# Side-chain preferences of a nanobody against a Staphylococcus phage protein

A tryptophan, set between a lysine and a strongly acidic loop, distinguished the site examined here. Beyond that loop lay an aspartate, a glutamate and two consecutive phenylalanines. The target was a protein from a Staphylococcus bacteriophage, and the binder was a 121-residue nanobody. All structures and binding outcomes described below were predicted by computation, and none came from an experiment.

Target sequence: MQTLERHDIKKLEGYIKNIKHYRKELRFRGYELLENHDPENIGSSKSNIPGNPIERETLKKFSDKKYNALDNIVSSVDKLLDNVSDETFEIMKLKYWNEDGEEYTWDDIADEFFISRRTLGRRRDKWLMMLADYMAYY

Starting nanobody: QVQLVESGGALVQPGGSLRLSCAASGFINNIATSRWYRQAPGKEREWVAGIVYGTGATKYEDSVKGRFTISRDDARNTVYLQMNSLKPEDTAVYYCAKLLMDEDYDALRYWGQGTQVTVSS

Backbone model:
């Protein structure tokens, strides 16, 4: 079983912490692909080329490396959030998305929820390993 | 906007009992925790008791264990502090705090205005 190193923990937490940014980037990249209509690609197509704009957009998105990378981040974080307990989700909100400018330490969170720091660390490691697995991070 | 209102503070004799209430009004979604604090004149505010809504876990400051009990009524969005065997050193303004989680991933701590408890002969 793989264990997460400190660098991996920081990177995976960064995806969670910045999920609003990645959602914006994904939407923006999708819009960019709509605006880049390339007539040469349309004119060279075979009989199986989709004839409507929605099907062409879908094919452009599947082939775009930047879009696929952003989509992997966003879909994997969304899947993680759907698969954690309600209490874990509350802990994640407090740690990652507290917008009032106050940053809760892991010790503060442990005290707030009456759990040991060791148990909290194991819970964090578990949800980061779930995210790594969803992303095929390894 | 959420408002917390404490009530139940009074003057009581040593050995007496009081029940404090902290009702939340306004649009309340997900309450994660509720806590009671107290502040005696000239002293720093100290934590007294807390409850975690997801697990039901409760915890108490050592000097109040066995005398105070925190409980909740979810239908009324109210948390209680039952205080028994009151001592003069329990004299303080008692504050309620709640940690609320909203749909937009914000976590905010709300405070009440406080209620005075005085234990005196």
């Amino acid at each position: 079983m793989q264990t997460l190193e400190r660098h991996d923990i920081k990177k995976l937490e960064g995806y969670i912490k910045n999920i609003k940014h990645y959602r914006k980037e994904l939407r923006f990249r999708g819009y960019e692909l709509l605006e880049n209509h390339d007539p040469e690609n349309i004119g060279s197509s075979k009989s199986n080329i989709p004839g409507n704009p929605i099907e062409r957009e879908t094919l452009k998105k599947f082939s775009d490396k930047k879009y696929n990378a952003l989509d992997n981040i966003v879909s994997s974080v969304d899947k993680l959030l759907d698969n954690v307990s309600d209490e874990t989700f509350e802990i994640m909100k407090l740690k990652y998305w507290n917008e009032d400018g106050e940053e809760y330490t892991w010790d503060d969170i442990a005290d707030e929820f009456f759990i040991s720091r060791r148990t909290l660390g194991r819970r964090r490691d578990k949800w980061l390993m779930m995210l790594a697995d969803y992303m095929a991070y390894y | 906007q959420v408002q917390l209102v404490e009530s139940g503070g009074a003057l009581v004799q040593p050995g007496g009992s009081l029940r404090l209430s902290c009702a939340a009004s306004g649009f309340i979604n997900n309450i994660a925790t509720s806590r009671w604090y107290r502040q005696a004149p000239g002293k720093e505010r100290e934590w007294v008791a807390g409850i975690v809504y997801g697990t039901g876990a409760t915890k108490y400051e050592d000097s109040v264990k066995g005398r105070f009990t925190i409980s909740r009524d979810d239908a009324r969005n109210t948390v209680y502090l039952q205080m028994n065997s009151l001592k003069p050193e329990d004299t303080a303004v008692y504050y309620c705090a709640k940690l609320l989680m909203d749909e937009d991933y914000d976590a905010l701590r709300y405070w009440g205005q406080g209620t005075q408890v005085t234990v005196s002969s």

Each round introduced one or more mutations into the incumbent, the best design up to that point, and compared the variant with it. Mutations always refer to the nanobody, whose three binding loops are CDR1, CDR2 and CDR3.

## CDR1, CDR2 and the paired phenylalanines

Round 1 combined Thr33Tyr, Arg35Lys and Val52Met. Thr33 had hydrogen-bonded to target Glu112, Arg35 had bound both the carboxylate and the backbone of target Asp111, and Val52 had rested against target Phe113 and Phe114. Following these mutations, the nanobody was predicted to bind less tightly. No reliable pose emerged, and the loss could not be assigned to any one change.

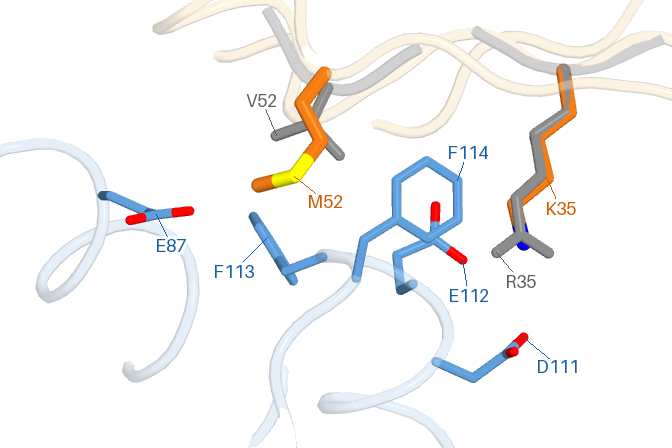
Arg35Lys and Val52Met laid onto the incumbent's pose, with old side chains gray, new ones orange, and target residues including Asp111, Glu112, Phe113 and Phe114 blue. These views use one predicted model apiece and draw its polar contacts as dashes; the discussion ignores those that don't recur across predictions.

Round 2 tested Gly50Met, at a CDR2 glycine that had only grazed target Phe114. The modelled interaction suffered. The variant could not be placed with confidence, although there may simply have been little room for a long side chain.

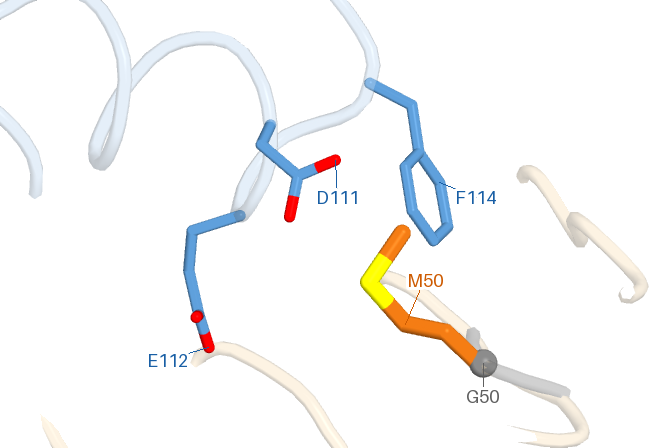
Gly50Met overlaid on the incumbent's pose, with target Asp111, Glu112 and Phe114.

## CDR3 and the tryptophan-bearing helix

Round 3 introduced Leu99Phe, Asp104Met and Tyr105Arg. On the target, the leucine had contacted Leu94 and Glu112, the aspartate had brushed Lys20, and the tyrosine had lain against Phe89, Lys93 and Trp97. The combination appeared detrimental to predicted binding. Its geometry was uncertain, but an arginine near target Lys93 could have been repelled.

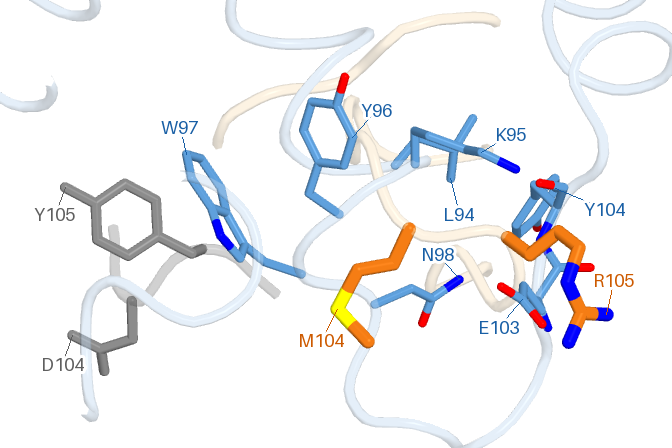
Tyr105Arg and Asp104Met overlaid on the incumbent's pose, with target Leu94, Trp97 and Tyr104.

Round 4 brought together Leu99Arg, Met101Glu and Tyr105Ile, replacing the same leucine and tyrosine along with a methionine that had touched target Glu90 and Lys93. Next to the incumbent, this variant was computed to bind worse. It gave no dependable structure. Charging two nonpolar packing positions may have been costly, since charged groups resist losing their surrounding water.

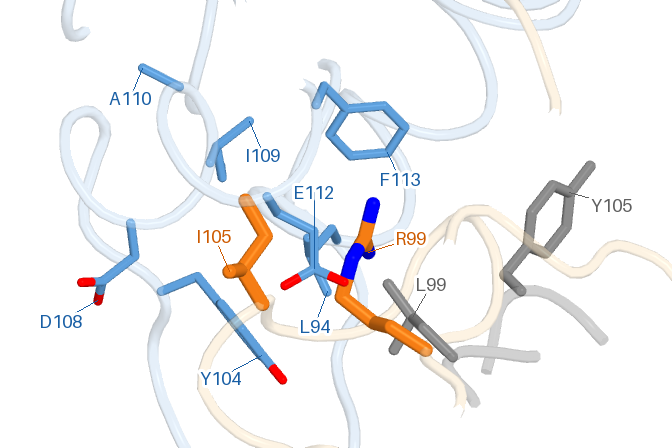
Tyr105Ile and Leu99Arg overlaid on the incumbent's pose, with target Leu94, Tyr104 and Glu112.

Round 5 changed only that methionine beside target Glu90 and Lys93. Once Met101His was introduced, the nanobody became a weaker binder in the prediction. Its placement was unresolved, but a rigid, polar ring perhaps followed the helix surface less well than a flexible chain.

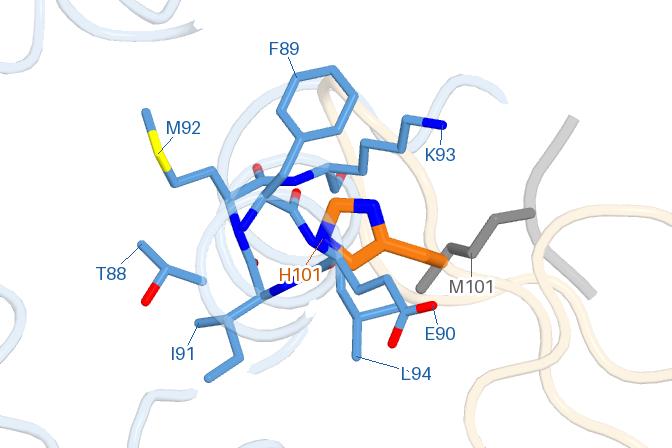
Met101His overlaid on the incumbent's pose, with target Glu90, Lys93 and Leu94.

## The two flanks of the site

Round 6 combined Gly50Tyr, Tyr105Lys and Asp106Tyr. The glycine had bordered target Phe114, the tyrosine had lain on the tryptophan-bearing helix, and the aspartate had pressed against the like-charged target Glu99. Following these mutations, binding was expected to be looser. No trustworthy pose was available to show whether lost packing or added bulk had outweighed any relief of repulsion.

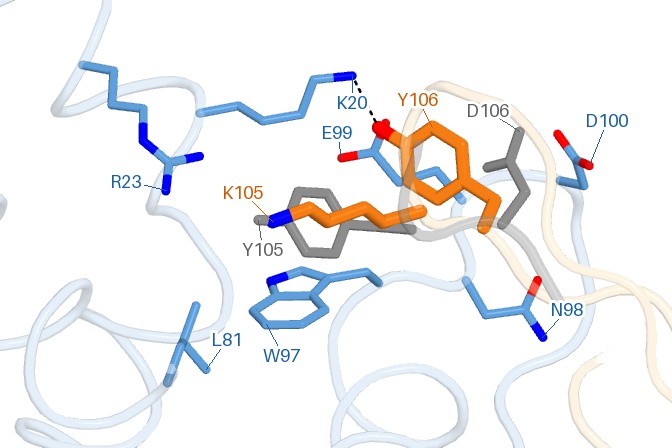
Asp106Tyr and Tyr105Lys, with target Trp97, Asn98, Glu99 and Asp100.

Round 7 isolated Tyr105Ile, removing the ring that had met target Phe89, Lys93 and Trp97. The computed interaction suffered. Although the pose was uncertain, the result suggested that a branched aliphatic group could not stand in for a flat aromatic face.

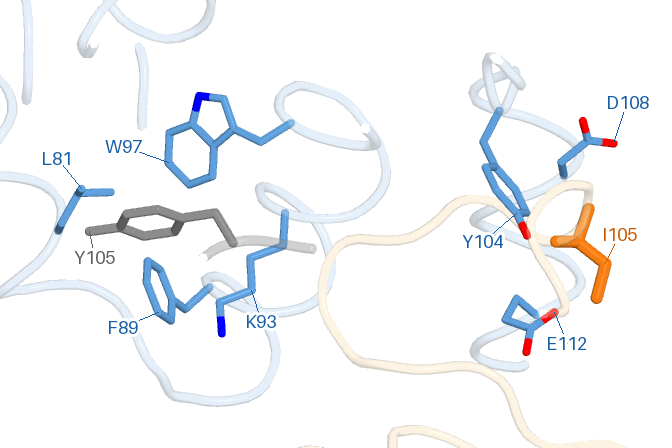
Tyr105Ile overlaid on the incumbent's pose, with target Phe89, Lys93 and Trp97.

Round 8 tested Lys59Leu in CDR2, where the lysine had leaned on target Phe114. The mutation appeared harmful to modelled binding, and the starting design remained the incumbent. No reliable complex explained the loss. Lysine can offer an aromatic ring both a long hydrocarbon stem and a positive charge, and either might have mattered.

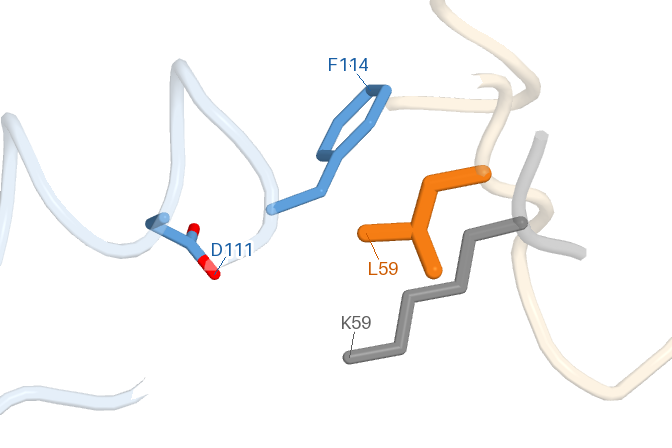
Lys59Leu, with target Asp111 and Phe114.

## Packing along the target helices

Round 9 introduced Ala32Val, Glu103Pro and Leu108Thr. The alanine and leucine had made only glancing contact with target Glu90 and Asp100, respectively, and the glutamate had lacked a steady partner. Next to the incumbent, the variant was predicted to bind better, and all three mutations were carried forward.

Val32 now met target Phe113, while Pro103 and Thr108 made no persistent contact. Binder Asp106 gained a hydrogen bond to the backbone of target Asp100, whereas binder Leu99, Met101 and Tyr105 lost their respective contacts with target Leu94, Glu90 and Phe89. Added nonpolar packing or a proline-stiffened CDR3 could have helped, but the contributions were not separated.

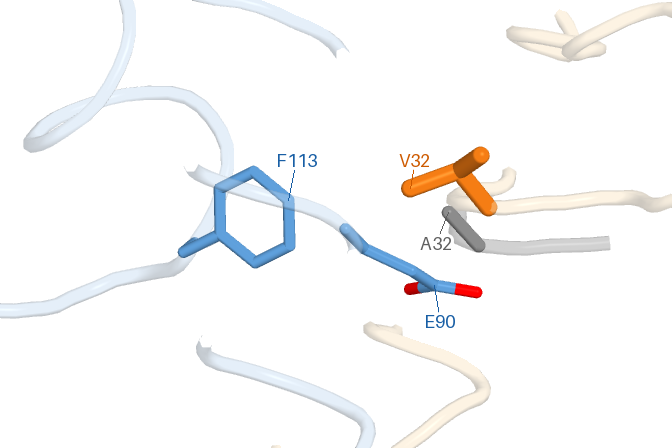
Ala32Val, with target Glu90 and Phe113.

Round 10 tested Leu99Ala, shortening a side chain that still lay against target Glu112. With this mutation in place, the nanobody became a far weaker predicted binder. No pose could be assigned confidently, but the size of the loss suggested that leucine filled space that alanine left empty.

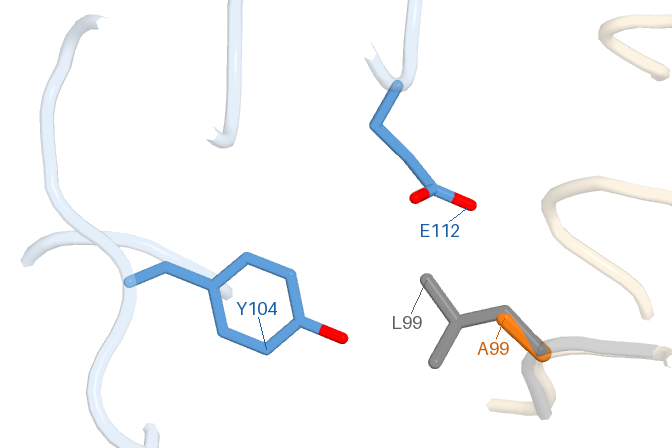
Leu99Ala overlaid on the incumbent's pose, with target Tyr104 and Glu112.

In round 11, Tyr105Phe removed the hydroxyl from the ring contacting target Lys93 and Trp97. Following this mutation, the nanobody was computed to bind more tightly and became the incumbent. Phe105 kept both contacts, binder Leu99 reached target Tyr104, and binder Ala107 formed a backbone-to-backbone hydrogen bond with target Glu102. The less polar ring may have allowed CDR3 to settle more closely.

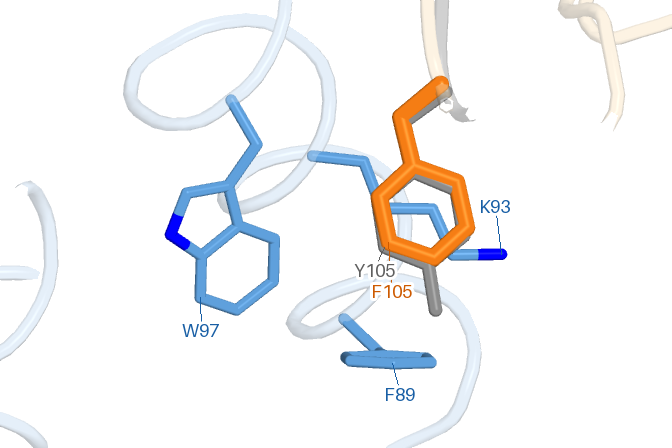
Tyr105Phe, with target Phe89, Lys93 and Trp97.

Round 12 introduced Gly54Val at a CDR2 position with no lasting target contact. The predicted interaction benefited, and the mutation was retained. Val54 lay against target Asp86 and Glu87, probably extending the interface over their hydrocarbon portions without adding charge.

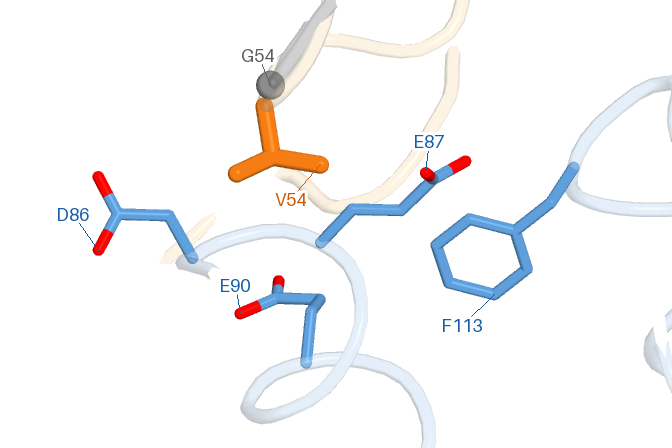
Gly54Val, with target Asp86, Glu87, Glu90 and Phe113.

## CDR3 between the tryptophan and the acidic loop

Round 13 tested Phe105Ile, replacing the ring that rested on target Lys93 and Trp97. The mutation appeared strongly detrimental to computed binding. Ile105 held no steady contact, and the links from binder Leu99 to target Tyr104 and from binder Ala107 to target Glu102 disappeared. As in round 7, shape seemed to matter beyond hydrophobicity alone.

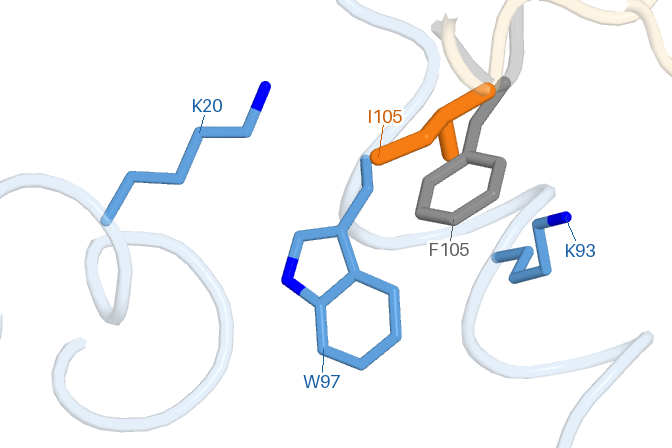
Phe105Ile, with target Lys20, Lys93 and Trp97.

In round 14, Phe105Ser exchanged the same ring for a small polar group. Next to the incumbent, the variant bound worse in the model. Ser105 still touched target Lys93 and Trp97, but presumably covered less of their surface.

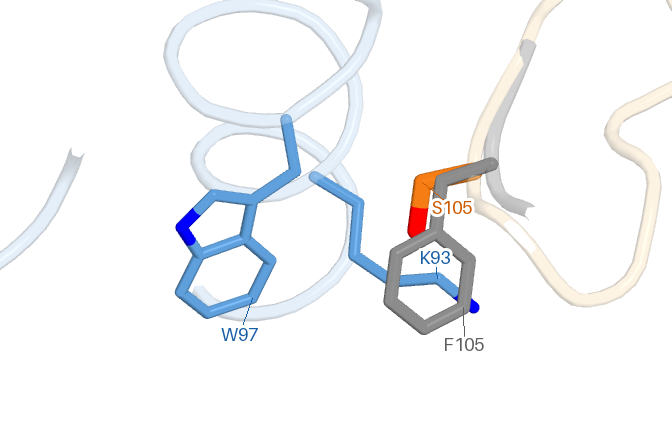
Phe105Ser, with target Lys93 and Trp97.

Round 15 examined Asp106Asn. The aspartate had hydrogen-bonded to the backbone of target Glu99 and Asp100 while sitting against the latter's negative charge. Once asparagine was introduced, predicted binding became neither appreciably tighter nor weaker, and the incumbent stood. Asn106 preserved the hydrogen bonds and packing without the repulsion, suggesting that charge had little net effect here.

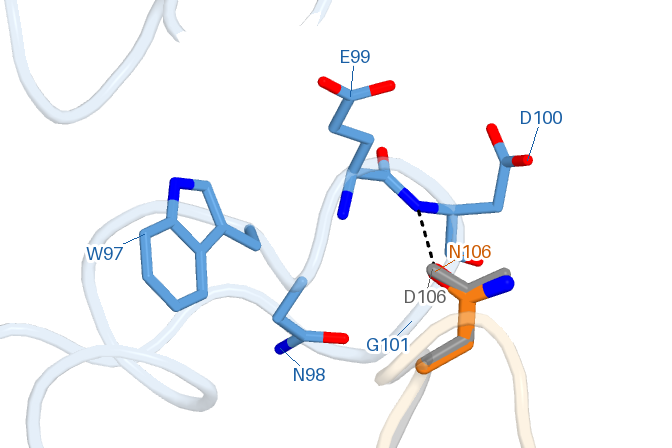
Asp106Asn, with target residues Trp97 through Gly101.

Round 16 combined Ile51Leu, Leu99Phe and Asp106Ser. Ile51 had skimmed target Phe114, Leu99 had contacted target Tyr104 and Glu112, and Asp106 had held the backbone of the acidic loop. The modelled interaction suffered severely.

Leu51 remained marginal, and Phe99 added a contact with target Leu94. Ser106 still touched target Asp100 but lacked the backbone hydrogen bonds, and binder Ala107 lost its own to target Asn98 and Glu102. A loosened hold on the loop was a plausible cause, although no single mutation could be blamed.

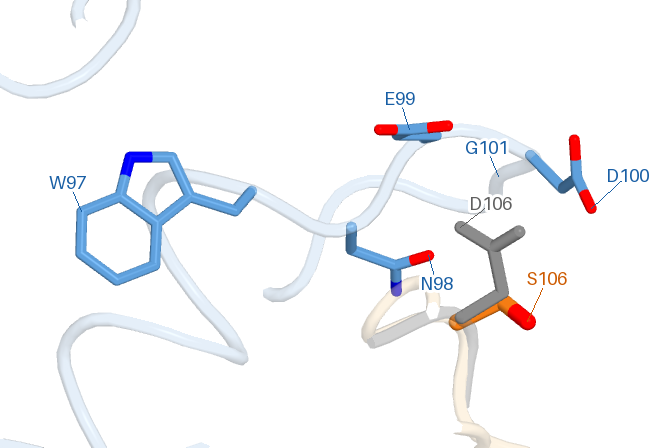
Asp106Ser, with target residues Trp97 through Gly101.

Round 17 tested Phe105Glu, putting a carboxylate in place of the ring beside target Lys93 and Trp97. The mutation appeared detrimental to predicted binding. Glu105 scarcely reached the lysine and formed no salt bridge. Binder Asp106 gained contacts with target Asn98 and Gly101, but binder Leu99 and Arg109 parted from target Tyr104, and binder Ala107 from target Glu102. Without the ring, CDR3 apparently shifted to a less favorable position.

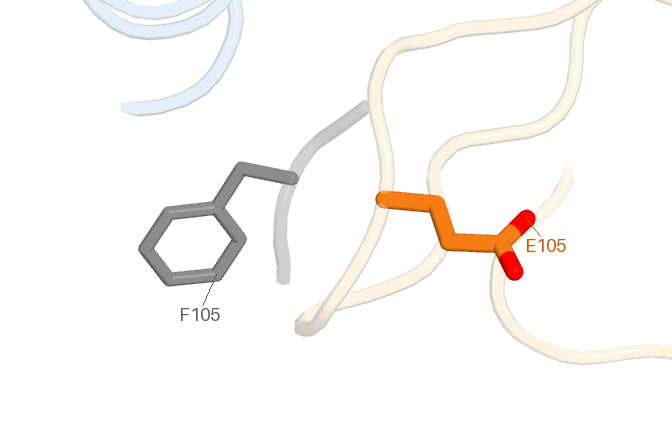
Phe105Glu, with the incumbent laid onto the variant's pose.

## The interface as a whole

The highest-ranked design was that of round 12, carrying Ala32Val, Gly54Val, Glu103Pro, Tyr105Phe and Leu108Thr. It was predicted to bind far better than the starting nanobody, and its interface was modelled with confidence.

Final sequence: QVQLVESGGALVQPGGSLRLSCAASGFINNIVTSRWYRQAPGKEREWVAGIVYVTGATKYEDSVKGRFTISRDDARNTVYLQMNSLKPEDTAVYYCAKLLMDPDFDATRYWGQGTQVTVSS

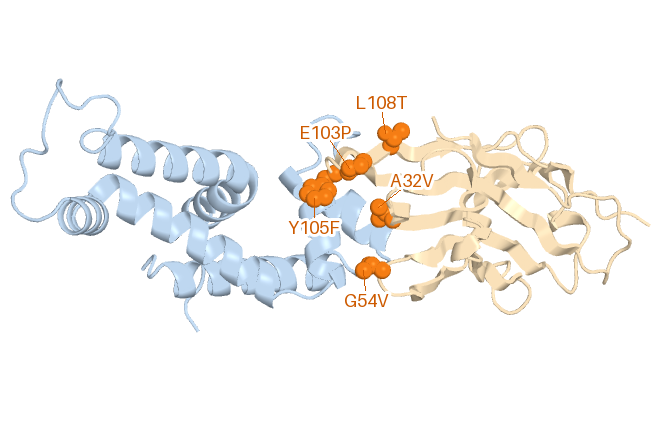
The final complex, with the target pale blue, the nanobody pale orange, and side chains differing from the start shown as orange spheres.

In CDR3, the predictions favored an aromatic ring at position 105 against target Lys93 and Trp97, with phenylalanine ahead of tyrosine. They also favored leucine at 99 against target Tyr104 and Glu112, and methionine at 101 against target Lys93 and Leu94. Either aspartate or asparagine served at 106, hydrogen-bonding to the backbone of the acidic loop.

Elsewhere, the preferred design surrounded target Phe113 and Phe114 with binder Val32, Trp47, Val52 and Lys59, and extended binder Val54 to target Asp86 and Glu87. Binder Thr33, Arg35 and Arg109 supplied hydrogen bonds or salt bridges to target Asp111 and Glu112, although none of the three was tested alone.

The predictions argued against isoleucine, serine or glutamate at binder position 105, alanine at 99, histidine at 101, leucine at 59 and bulk at 50. More tentatively, they disfavored changes that broke the hydrogen bonds between CDR3 and the acidic loop.